A minibinder against a Frankia response regulator

The binder covers a largely nonpolar patch on a putative two-component system response regulator from Frankia. A helical face rich in leucine, isoleucine and methionine lies beside a loop carrying a proline and a phenylalanine, with charged side chains around the rim.

Target sequence: MDAPTALVVDDNEMLRALLGRILCAEGFRVSAAGSVEEALLLDAAAHDVLLIDLRLGGRSGADLIDELRRIDPAVTARCLVLTGAAGLDPVPAGLPVVTKPFTADELVAAVREVLRVDRGHGADRRHEADRRHEADGGYEADGGYGADGG

Starting binder, 63 residues in three helices: MSISEEELREIFEEAEEKLEKAGASERKMLNLLLRLYYKQKEYGERLEEFLEIMEEIIEEAKQ

Modelled complex:
């Protein structure tokens, strides 16, 4: 289970599907979200790379990035912003950007660069998190007698 | 801006089938479908120009 994970966040179903197929063909396990809320439900901060369109219907991709920063400040090293040439959307400073329209080669290269840089920051417990918190419910210590004599 | 969601889906399904029959590799097919998607976004309401682009892309894949 070593495949890198990617989350694609884009409100257009057709583009979301195409991007997912491109990344799957490159060896990623891909999740897809159509909104900020769906991305958060999919535990967006846990993915190895996040492709985030700035236009997400009712909310901005920048809003998602801000929320992810609060969850895990290191997440910005794993974000790739997708932006439209026709839009003048503010792009968060310091994040890599792919400008629409792009080719599959340009997309894949940008995603690989994000992964390469992020691995330089040390990396990841993102695929291991599912064992730790679910297994910690085991304190049934009938620790016996309380010392509270009063 | 309201679109015929069914019509667009059918156009892309047809394009994918034709590209596959033309022998396009999966990578080439996905590149061409992505190019078709962005032409649809760029030209939006000009369906005839969009269909001409689709046919040109398919013809290119046959060569």
């Amino acid at each position: 289970m070593d495949a890198p994970t990617a989350l694609v966040v884009d409100d257009n179903e057709m583009l979301r599907a195409l991007l997912g197929r491109i990344l799957c063909a490159e060896g990623f396990r891909v999740s897809a979200a159509g909104s900020v809320e769906e991305a958060l439900l999919l535990d967006a901060a846990a993915h190895d790379v996040l492709l985030i369109d700035l236009r997400l219907g009712g909310r901005s991709g920048a809003d998602l990035i801000d929320e992810l920063r609060r969850i895990d400040p290191a997440v910005t090293a794993r974000c790739l912003v997708l932006t439209g040439a026709a839009g003048l959307d503010p792009v968060p400073a310091g994040l890599p950007v792919v400008t629409k329209p792009f080719t599959a080669d340009e997309l894949v290269a940008a995603v690989r660069e994000v992964l390469r840089v992020d691995r330089g920051h040390g990396a990841d417990r993102r695929h291991e998190a599912d064992r730790r918190h679910e297994a910690d419910g085991g304190y049934e210590a009938d620790g016996g007698y309380g010392a509270d004599g009063g | 801006m309201s679109i015929s969601e069914e019509e667009l889906r059918e156009i892309f399904e047809e394009a994918e089938e034709k590209l596959e029959k033309a022998g396009a590799s999966e990578r080439k097919m996905l590149n061409l479908l992505l190019r078709l998607y962005y032409k649809q976004k760029e030209y939006g309401e000009r369906l005839e120009e969009f269909l001409e682009i689709m046919e040109e892309i398919i013809e290119e894949a046959k060569q």

The binder's second helix does most of the packing. Its Leu30 lies against target Arg21 and Ile22, Leu33 against target Leu18, and Leu34 against target Phe102 and Thr103, while Arg27, Asn31, Tyr37 and Tyr38 extend the footprint. From the first helix, Leu8 and Phe12 cover target Met14, and Glu16 forms a salt bridge with target Arg21.

All the structures and outcomes here are computed predictions, and none has been checked in the laboratory. Each step makes one or more substitutions in the current lead, the highest-ranking binder up to that point.

1. Y38I ranks lower than the starting design. The tyrosine, on helix 2, rests against the target loop at Lys100, Pro101 and Phe102, whereas the isoleucine variant cannot be placed on the target with confidence. A short, branched side chain probably cannot cover this loop as a flat ring does.

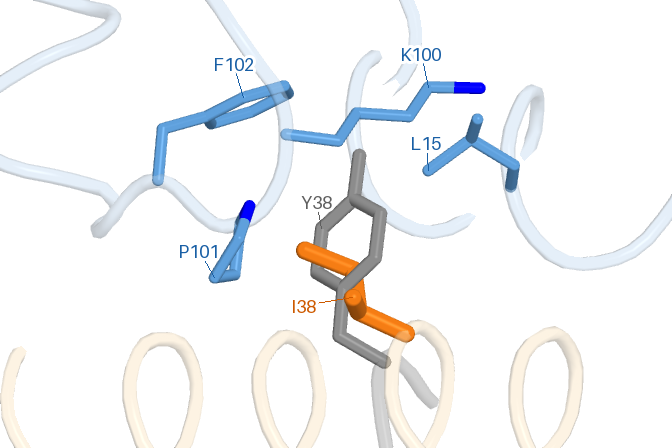
Y38I beside target Lys100, Pro101 and Phe102, with the old side chain in gray, the new one in orange and target residues in blue. The close-ups each come from a single predicted structure, whose polar contacts are dashed; a bond that most other predictions lack is treated as absent in the text.

2. E16M, E26R, R27Y and L34I together are predicted to weaken binding greatly. Binder Glu16 and Arg27 lose the charges that pair with target Arg21 and with target Glu26 and Asp105, respectively. Position 34 changes shape where it meets target Phe102 and Thr103, while the binder's own Glu26 only grazes target Ala25 in the lead. No reliable pose emerges. Losing the salt bridges is a plausible cause, but the four effects cannot be separated.

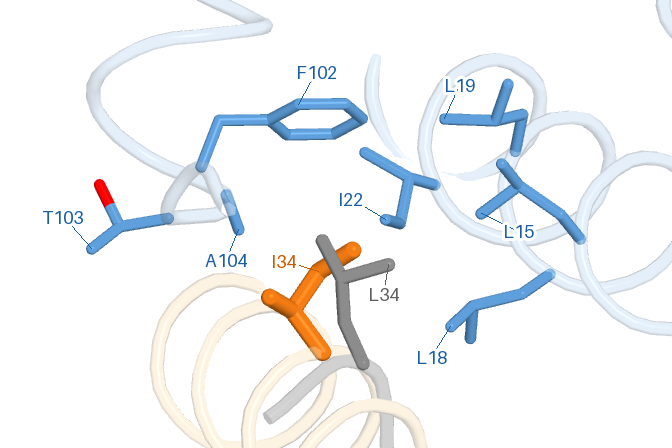
L34I among target Leu15, Leu18, Leu19, Ile22, Phe102, Thr103 and Ala104.

3. With F12N and Y37W, the design ranks far lower. In the lead, Phe12 covers target Met14, and Tyr37 lies across target Asn12, Met14, Leu15 and Leu18, hydrogen-bonding to the asparagine. The variant's placement is uncertain. Trading one ring for a small polar group and enlarging the other may spoil the packing around the methionine, though either change could be responsible.

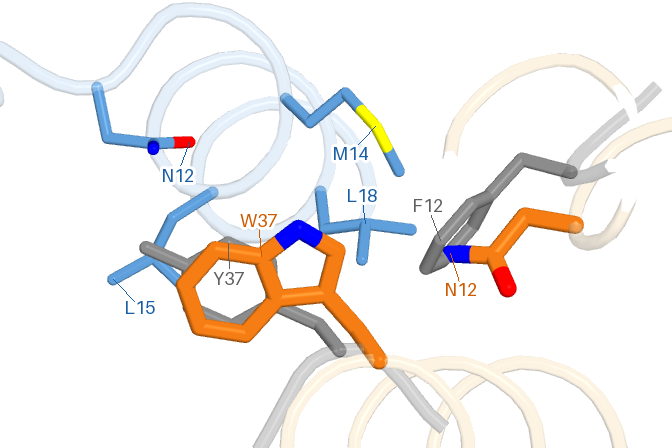
Y37W and F12N with target Asn12, Met14, Leu15 and Leu18.

4. Y38F is predicted to strengthen binding, and this design becomes the current lead. Phenylalanine meets target Lys100, Pro101 and Phe102 just as tyrosine does, so the contacts alone do not explain the gain. Perhaps the hydroxyl pays a price for shedding water without finding a partner. Taken with step 1, this suggests that the loop prefers a plain aromatic ring.

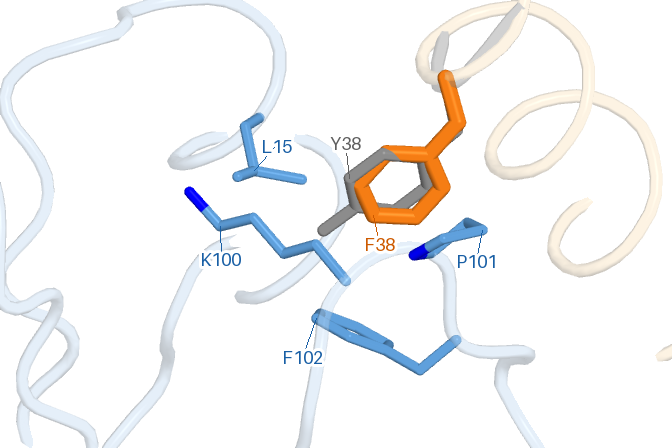
Y38F with target Leu15, Lys100, Pro101 and Phe102.

5. The combination R9G, E16D, E26G and L33I ranks far below the new lead. Binder Arg9 and Glu26 only brush the target, but Glu16 pairs with target Arg21 and Leu33 sits on target Leu18. There is no trustworthy pose to inspect. Aspartate has a shorter reach than glutamate, isoleucine branches closer to the backbone than leucine, and glycines tend to destabilize helices, so any of these could contribute.

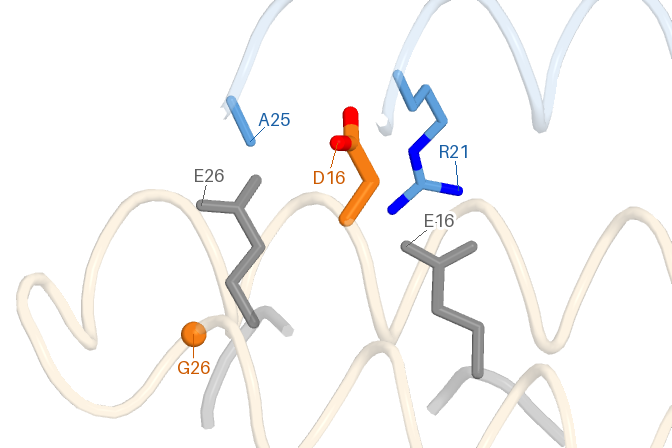
E16D and E26G near target Arg21 and Ala25, with the designs superimposed.

6. M1N, S4T, Y37F and I53T leave the ranking essentially unchanged, and the lead stays. Loop positions 1 and 4 and position 53 in helix 3 make no lasting contact with the target in either design. Phe37 gives up the hydrogen bond to target Asn12 but still lies against that residue and target Met14, Leu15 and Leu18.

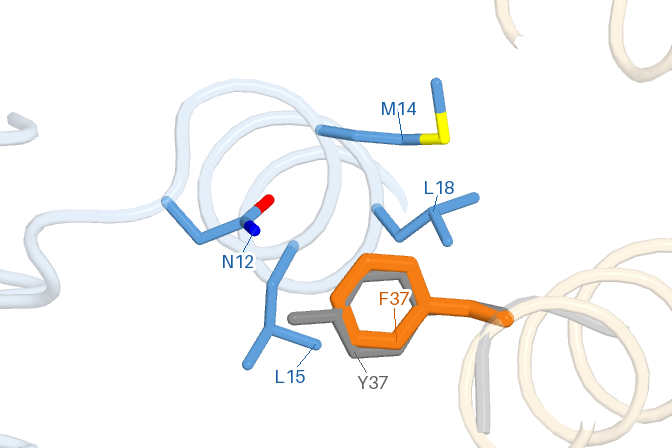
Y37F with target Asn12, Met14, Leu15 and Leu18.

7. Y37F alone also ranks level with the lead and is not kept. Again the hydrogen bond to target Asn12 disappears while the ring holds its packing. With the substitution isolated, we can infer that the ring does the useful work here. A hydrogen bond often brings little net benefit when both partners could bond to water instead.

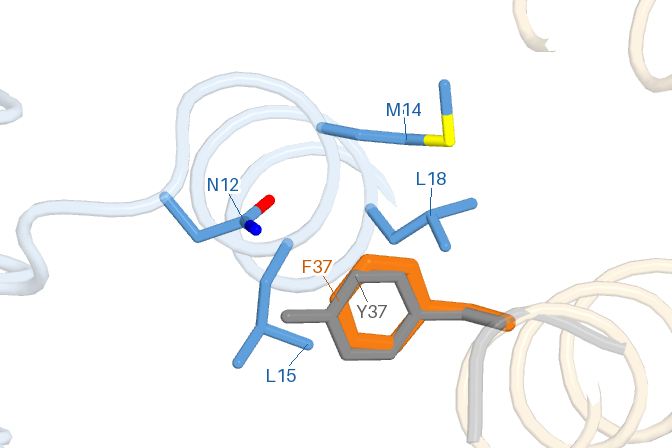
Y37F on its own, beside target Asn12, Met14, Leu15 and Leu18.

8. L33Q weakens predicted binding. Glutamine still touches target Leu18 and adds a hydrogen bond to target Arg21, but a hydrogen bond that the lead makes from binder Asn31 to target Asp105 is lost. A polar amide is probably a poorer neighbour for the target's leucine, and the new bond does not appear to compensate.

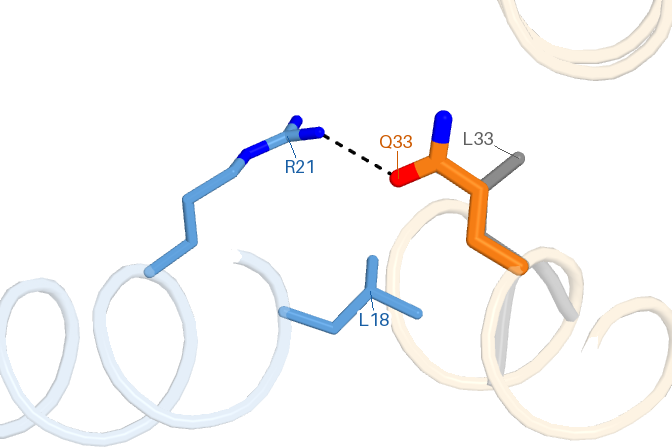
L33Q with target Leu18 and Arg21.

9. F12W ranks lower than the lead. Tryptophan keeps this helix 1 position in contact with target Met14 and reaches target Leu18 as well, so the contacts offer no obvious reason for the drop. The larger ring may fit awkwardly among its neighbours. Touching more of the target does not necessarily improve a design.

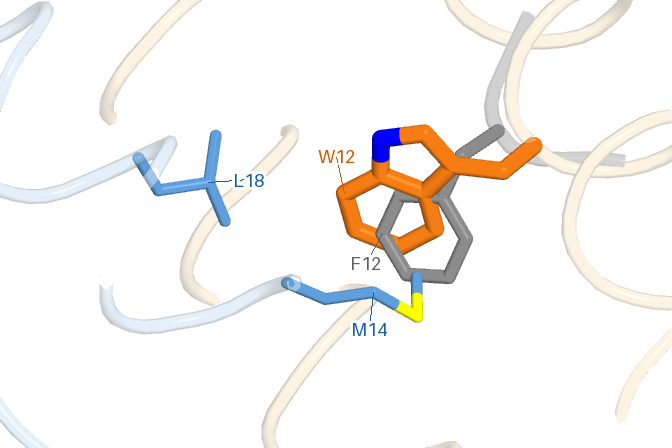
F12W with target Met14 and Leu18.

10. L19I, A24V, N31A and Y37F together rank higher, and all four pass into the current lead. Binder positions 19, in helix 1, and 24, in a loop, have no stable target contact. Ala31 only skims target Ala104, giving up the asparagine's hydrogen bonds to that residue's backbone and to target Asp105. Phe37 keeps its packing without the bond to target Asn12. Nearby, binder Arg27 loses its salt bridge to target Asp105 but gains a hydrogen bond to the backbone of target Ala25 and contact with target Glu26, and binder Leu34 now reaches target Ile22. Helix 2 may be settling more snugly against the target's helical face, although no single substitution can take the credit.

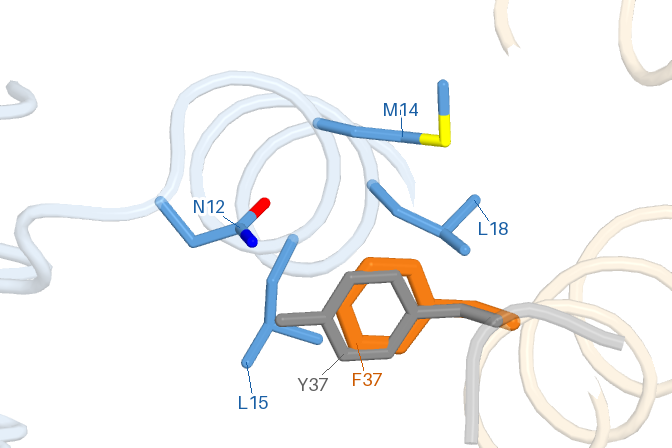
Y37F against target Asn12, Met14, Leu15 and Leu18.

11. For L8I, R9M, L30P and F38L, the prediction is much weaker binding. In the lead, Leu8 touches target Met14, Arg9 is marginal, Leu30 rests on target Arg21 and Ile22, and Phe38 covers the target loop. The variant finds no convincing position. Proline lacks the backbone hydrogen that a helix needs, making it a strong suspect, and losing the ring at 38 may add to the damage.

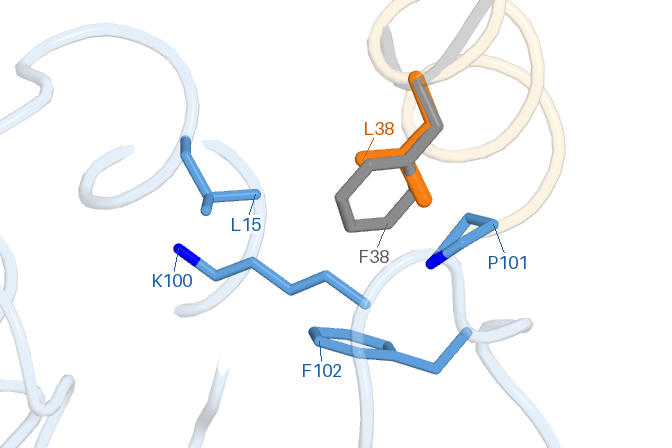
F38L near target Lys100, Pro101 and Phe102, with the designs superimposed.

12. R46N with I58V ranks higher, and both are carried forward in the current lead. Position 46, in a binder loop, and position 58, in helix 3, have no persistent contact with the target before or after. At the interface, binder Arg27 merely stops packing against target Glu26, while keeping the salt bridge. These contacts do not account for the gain, which might come through the binder's own fold.

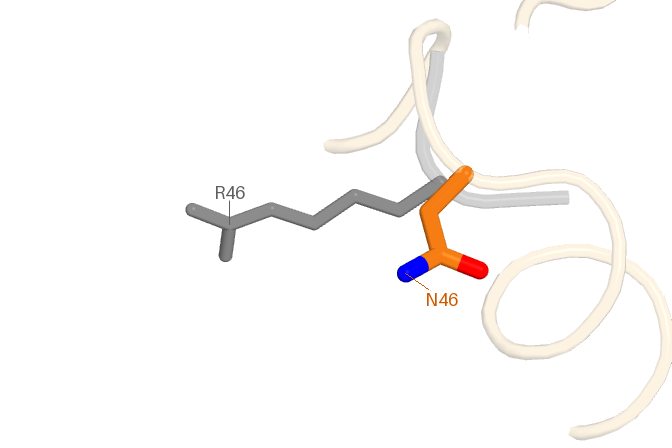
R46N with the designs superimposed and no target residue near enough to draw.

13. S25Q and L33A are predicted to weaken binding sharply. Binder Ser25 is a loop residue with no regular partner on the target, whereas Leu33 lies on target Leu18. The variant has no dependable pose. The likelier cause is that alanine is too small to cover the target's leucine, though the loop substitution cannot be excluded.

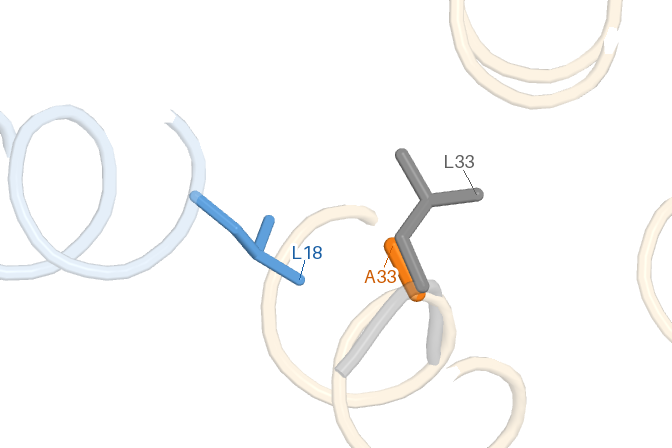
L33A beside target Leu18.

14. A design carrying L8I, L30F, A31E and L33Y ranks far lower. Phe30 adds target Ala25 to its contacts with target Arg21 and Ile22, Tyr33 stays on target Leu18, and Glu31 hardly meets target Ala104. However, Ile8 loses target Met14, binder Phe37 loses target Leu18, and binder Arg27 no longer bonds to the backbone of target Ala25. The two new rings may prop helix 2 away from its previous seat.

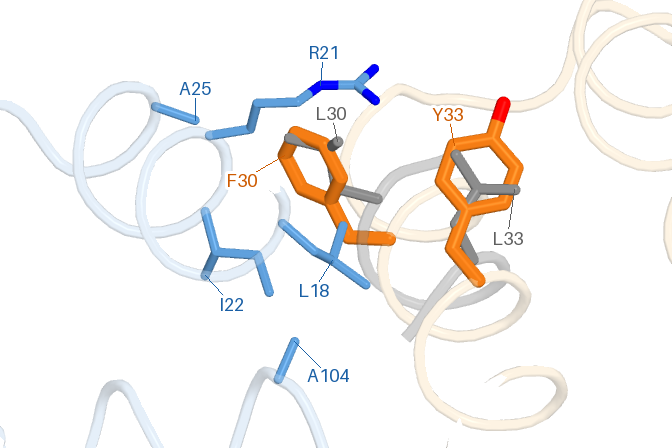
L30F and L33Y with target Leu18, Arg21, Ile22, Ala25 and Ala104.

15. M1P, I3P, K21E and K28R make no appreciable difference to the ranking and are not retained. These positions, in the binder's N-terminal segment and first two helices, do not steadily engage the target in either version. Binder Leu8 loses its contact with target Met14, which suggests that this contact is a minor one.

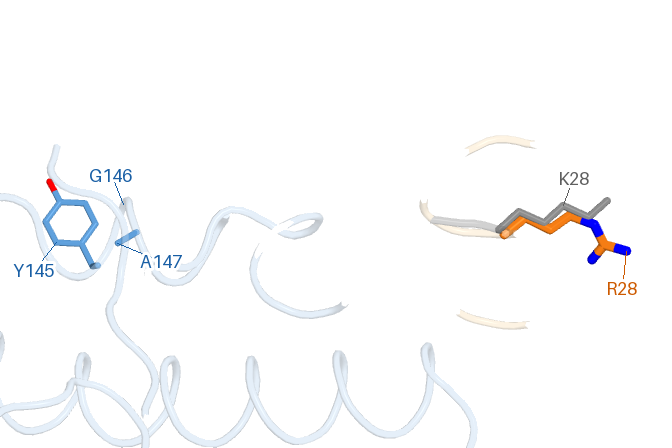
K28R with target Tyr145, Gly146 and Ala147.

16. F12L, R27M, L33F and F38Q put the design far lower in the ranking. All four alter interface residues: Phe12 on target Met14, Arg27 on target Ala25 and Glu26, Leu33 on target Leu18, and Phe38 on the target loop. The modelled complex is too uncertain to show new contacts. Methionine cannot reproduce arginine's polar bonds, and positions 12 and 38 lose their rings, so several losses may be adding up.

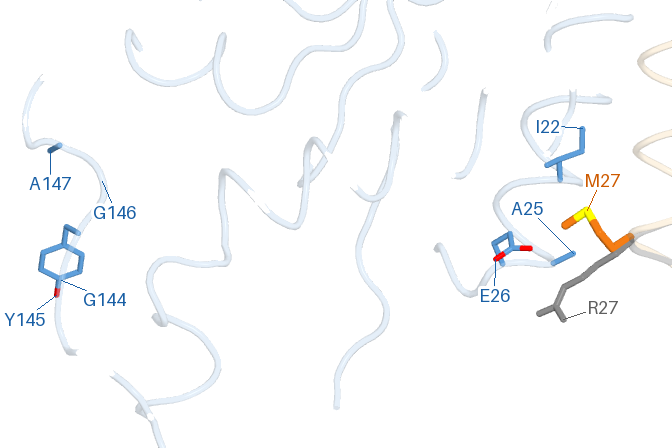
R27M with target Ile22, Ala25, Glu26 and the stretch from Gly144 to Ala147.

17. I11V and K28R rank about the same as the lead, which stays in place. Neither position, in helices 1 and 2 respectively, holds a consistent target contact before or after these conservative substitutions. Binder Arg27 regains its packing against target Glu26, with no evident benefit.

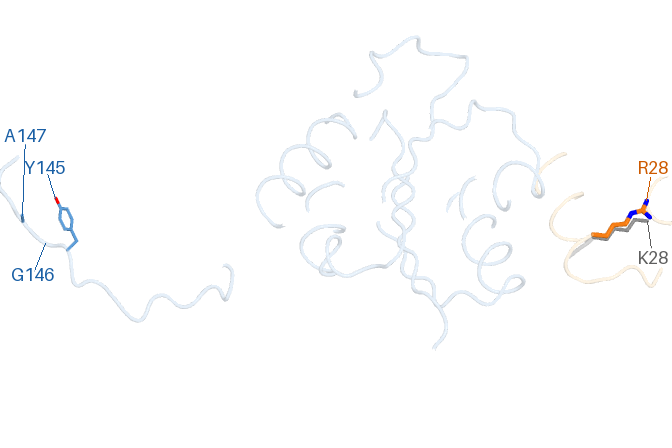
K28R shown with target Tyr145, Gly146 and Ala147.

The best design overall is the one from step 12, carrying L19I, A24V, N31A, Y37F, Y38F, R46N and I58V. It ranks far higher than the starting binder, and its interface is predicted with confidence.

Final sequence: MSISEEELREIFEEAEEKIEKAGVSERKMLALLLRLFFKQKEYGENLEEFLEIMEEIVEEAKQ

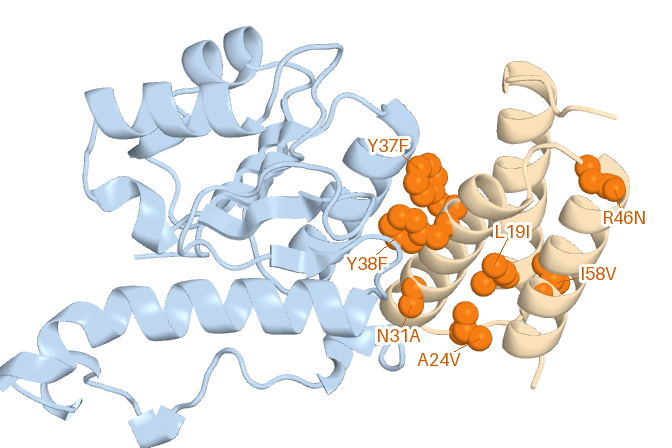
The whole final complex, with the target in pale blue, the binder in pale orange and the side chains that differ from the start as orange spheres.

For this target, the predictions favor a helix that presents leucines followed by two aromatic rings. Binder Leu30, Leu33 and Leu34 cover target Leu18, Arg21 and Ile22 and the stretch from Phe102 to Ala104. Leucine is best supported at position 33, where glutamine alone ranks lower and alanine, isoleucine and aromatic rings all appear in much poorer combinations. At 38, facing target Lys100 to Phe102, phenylalanine ranks above tyrosine and tyrosine above isoleucine. At 37, over target Asn12, Met14, Leu15 and Leu18, phenylalanine and tyrosine serve about equally. Binder position 12 does better with phenylalanine than with tryptophan against target Met14.

At the rim, the favored designs keep complementary charges, with binder Glu16 opposite target Arg21 and binder Arg27 opposite target Glu26, although neither is tested alone. The side-chain hydrogen bonds from binder positions 31 and 37 appear dispensable, and substitutions away from the interface can help for reasons that contacts do not reveal. The predictions argue against polar or undersized residues in the central nonpolar patch, extra bulk at positions 12, 30, 33 and 37, and proline or glycine within the contacting helices, bearing in mind that much of this evidence comes from substitutions made together.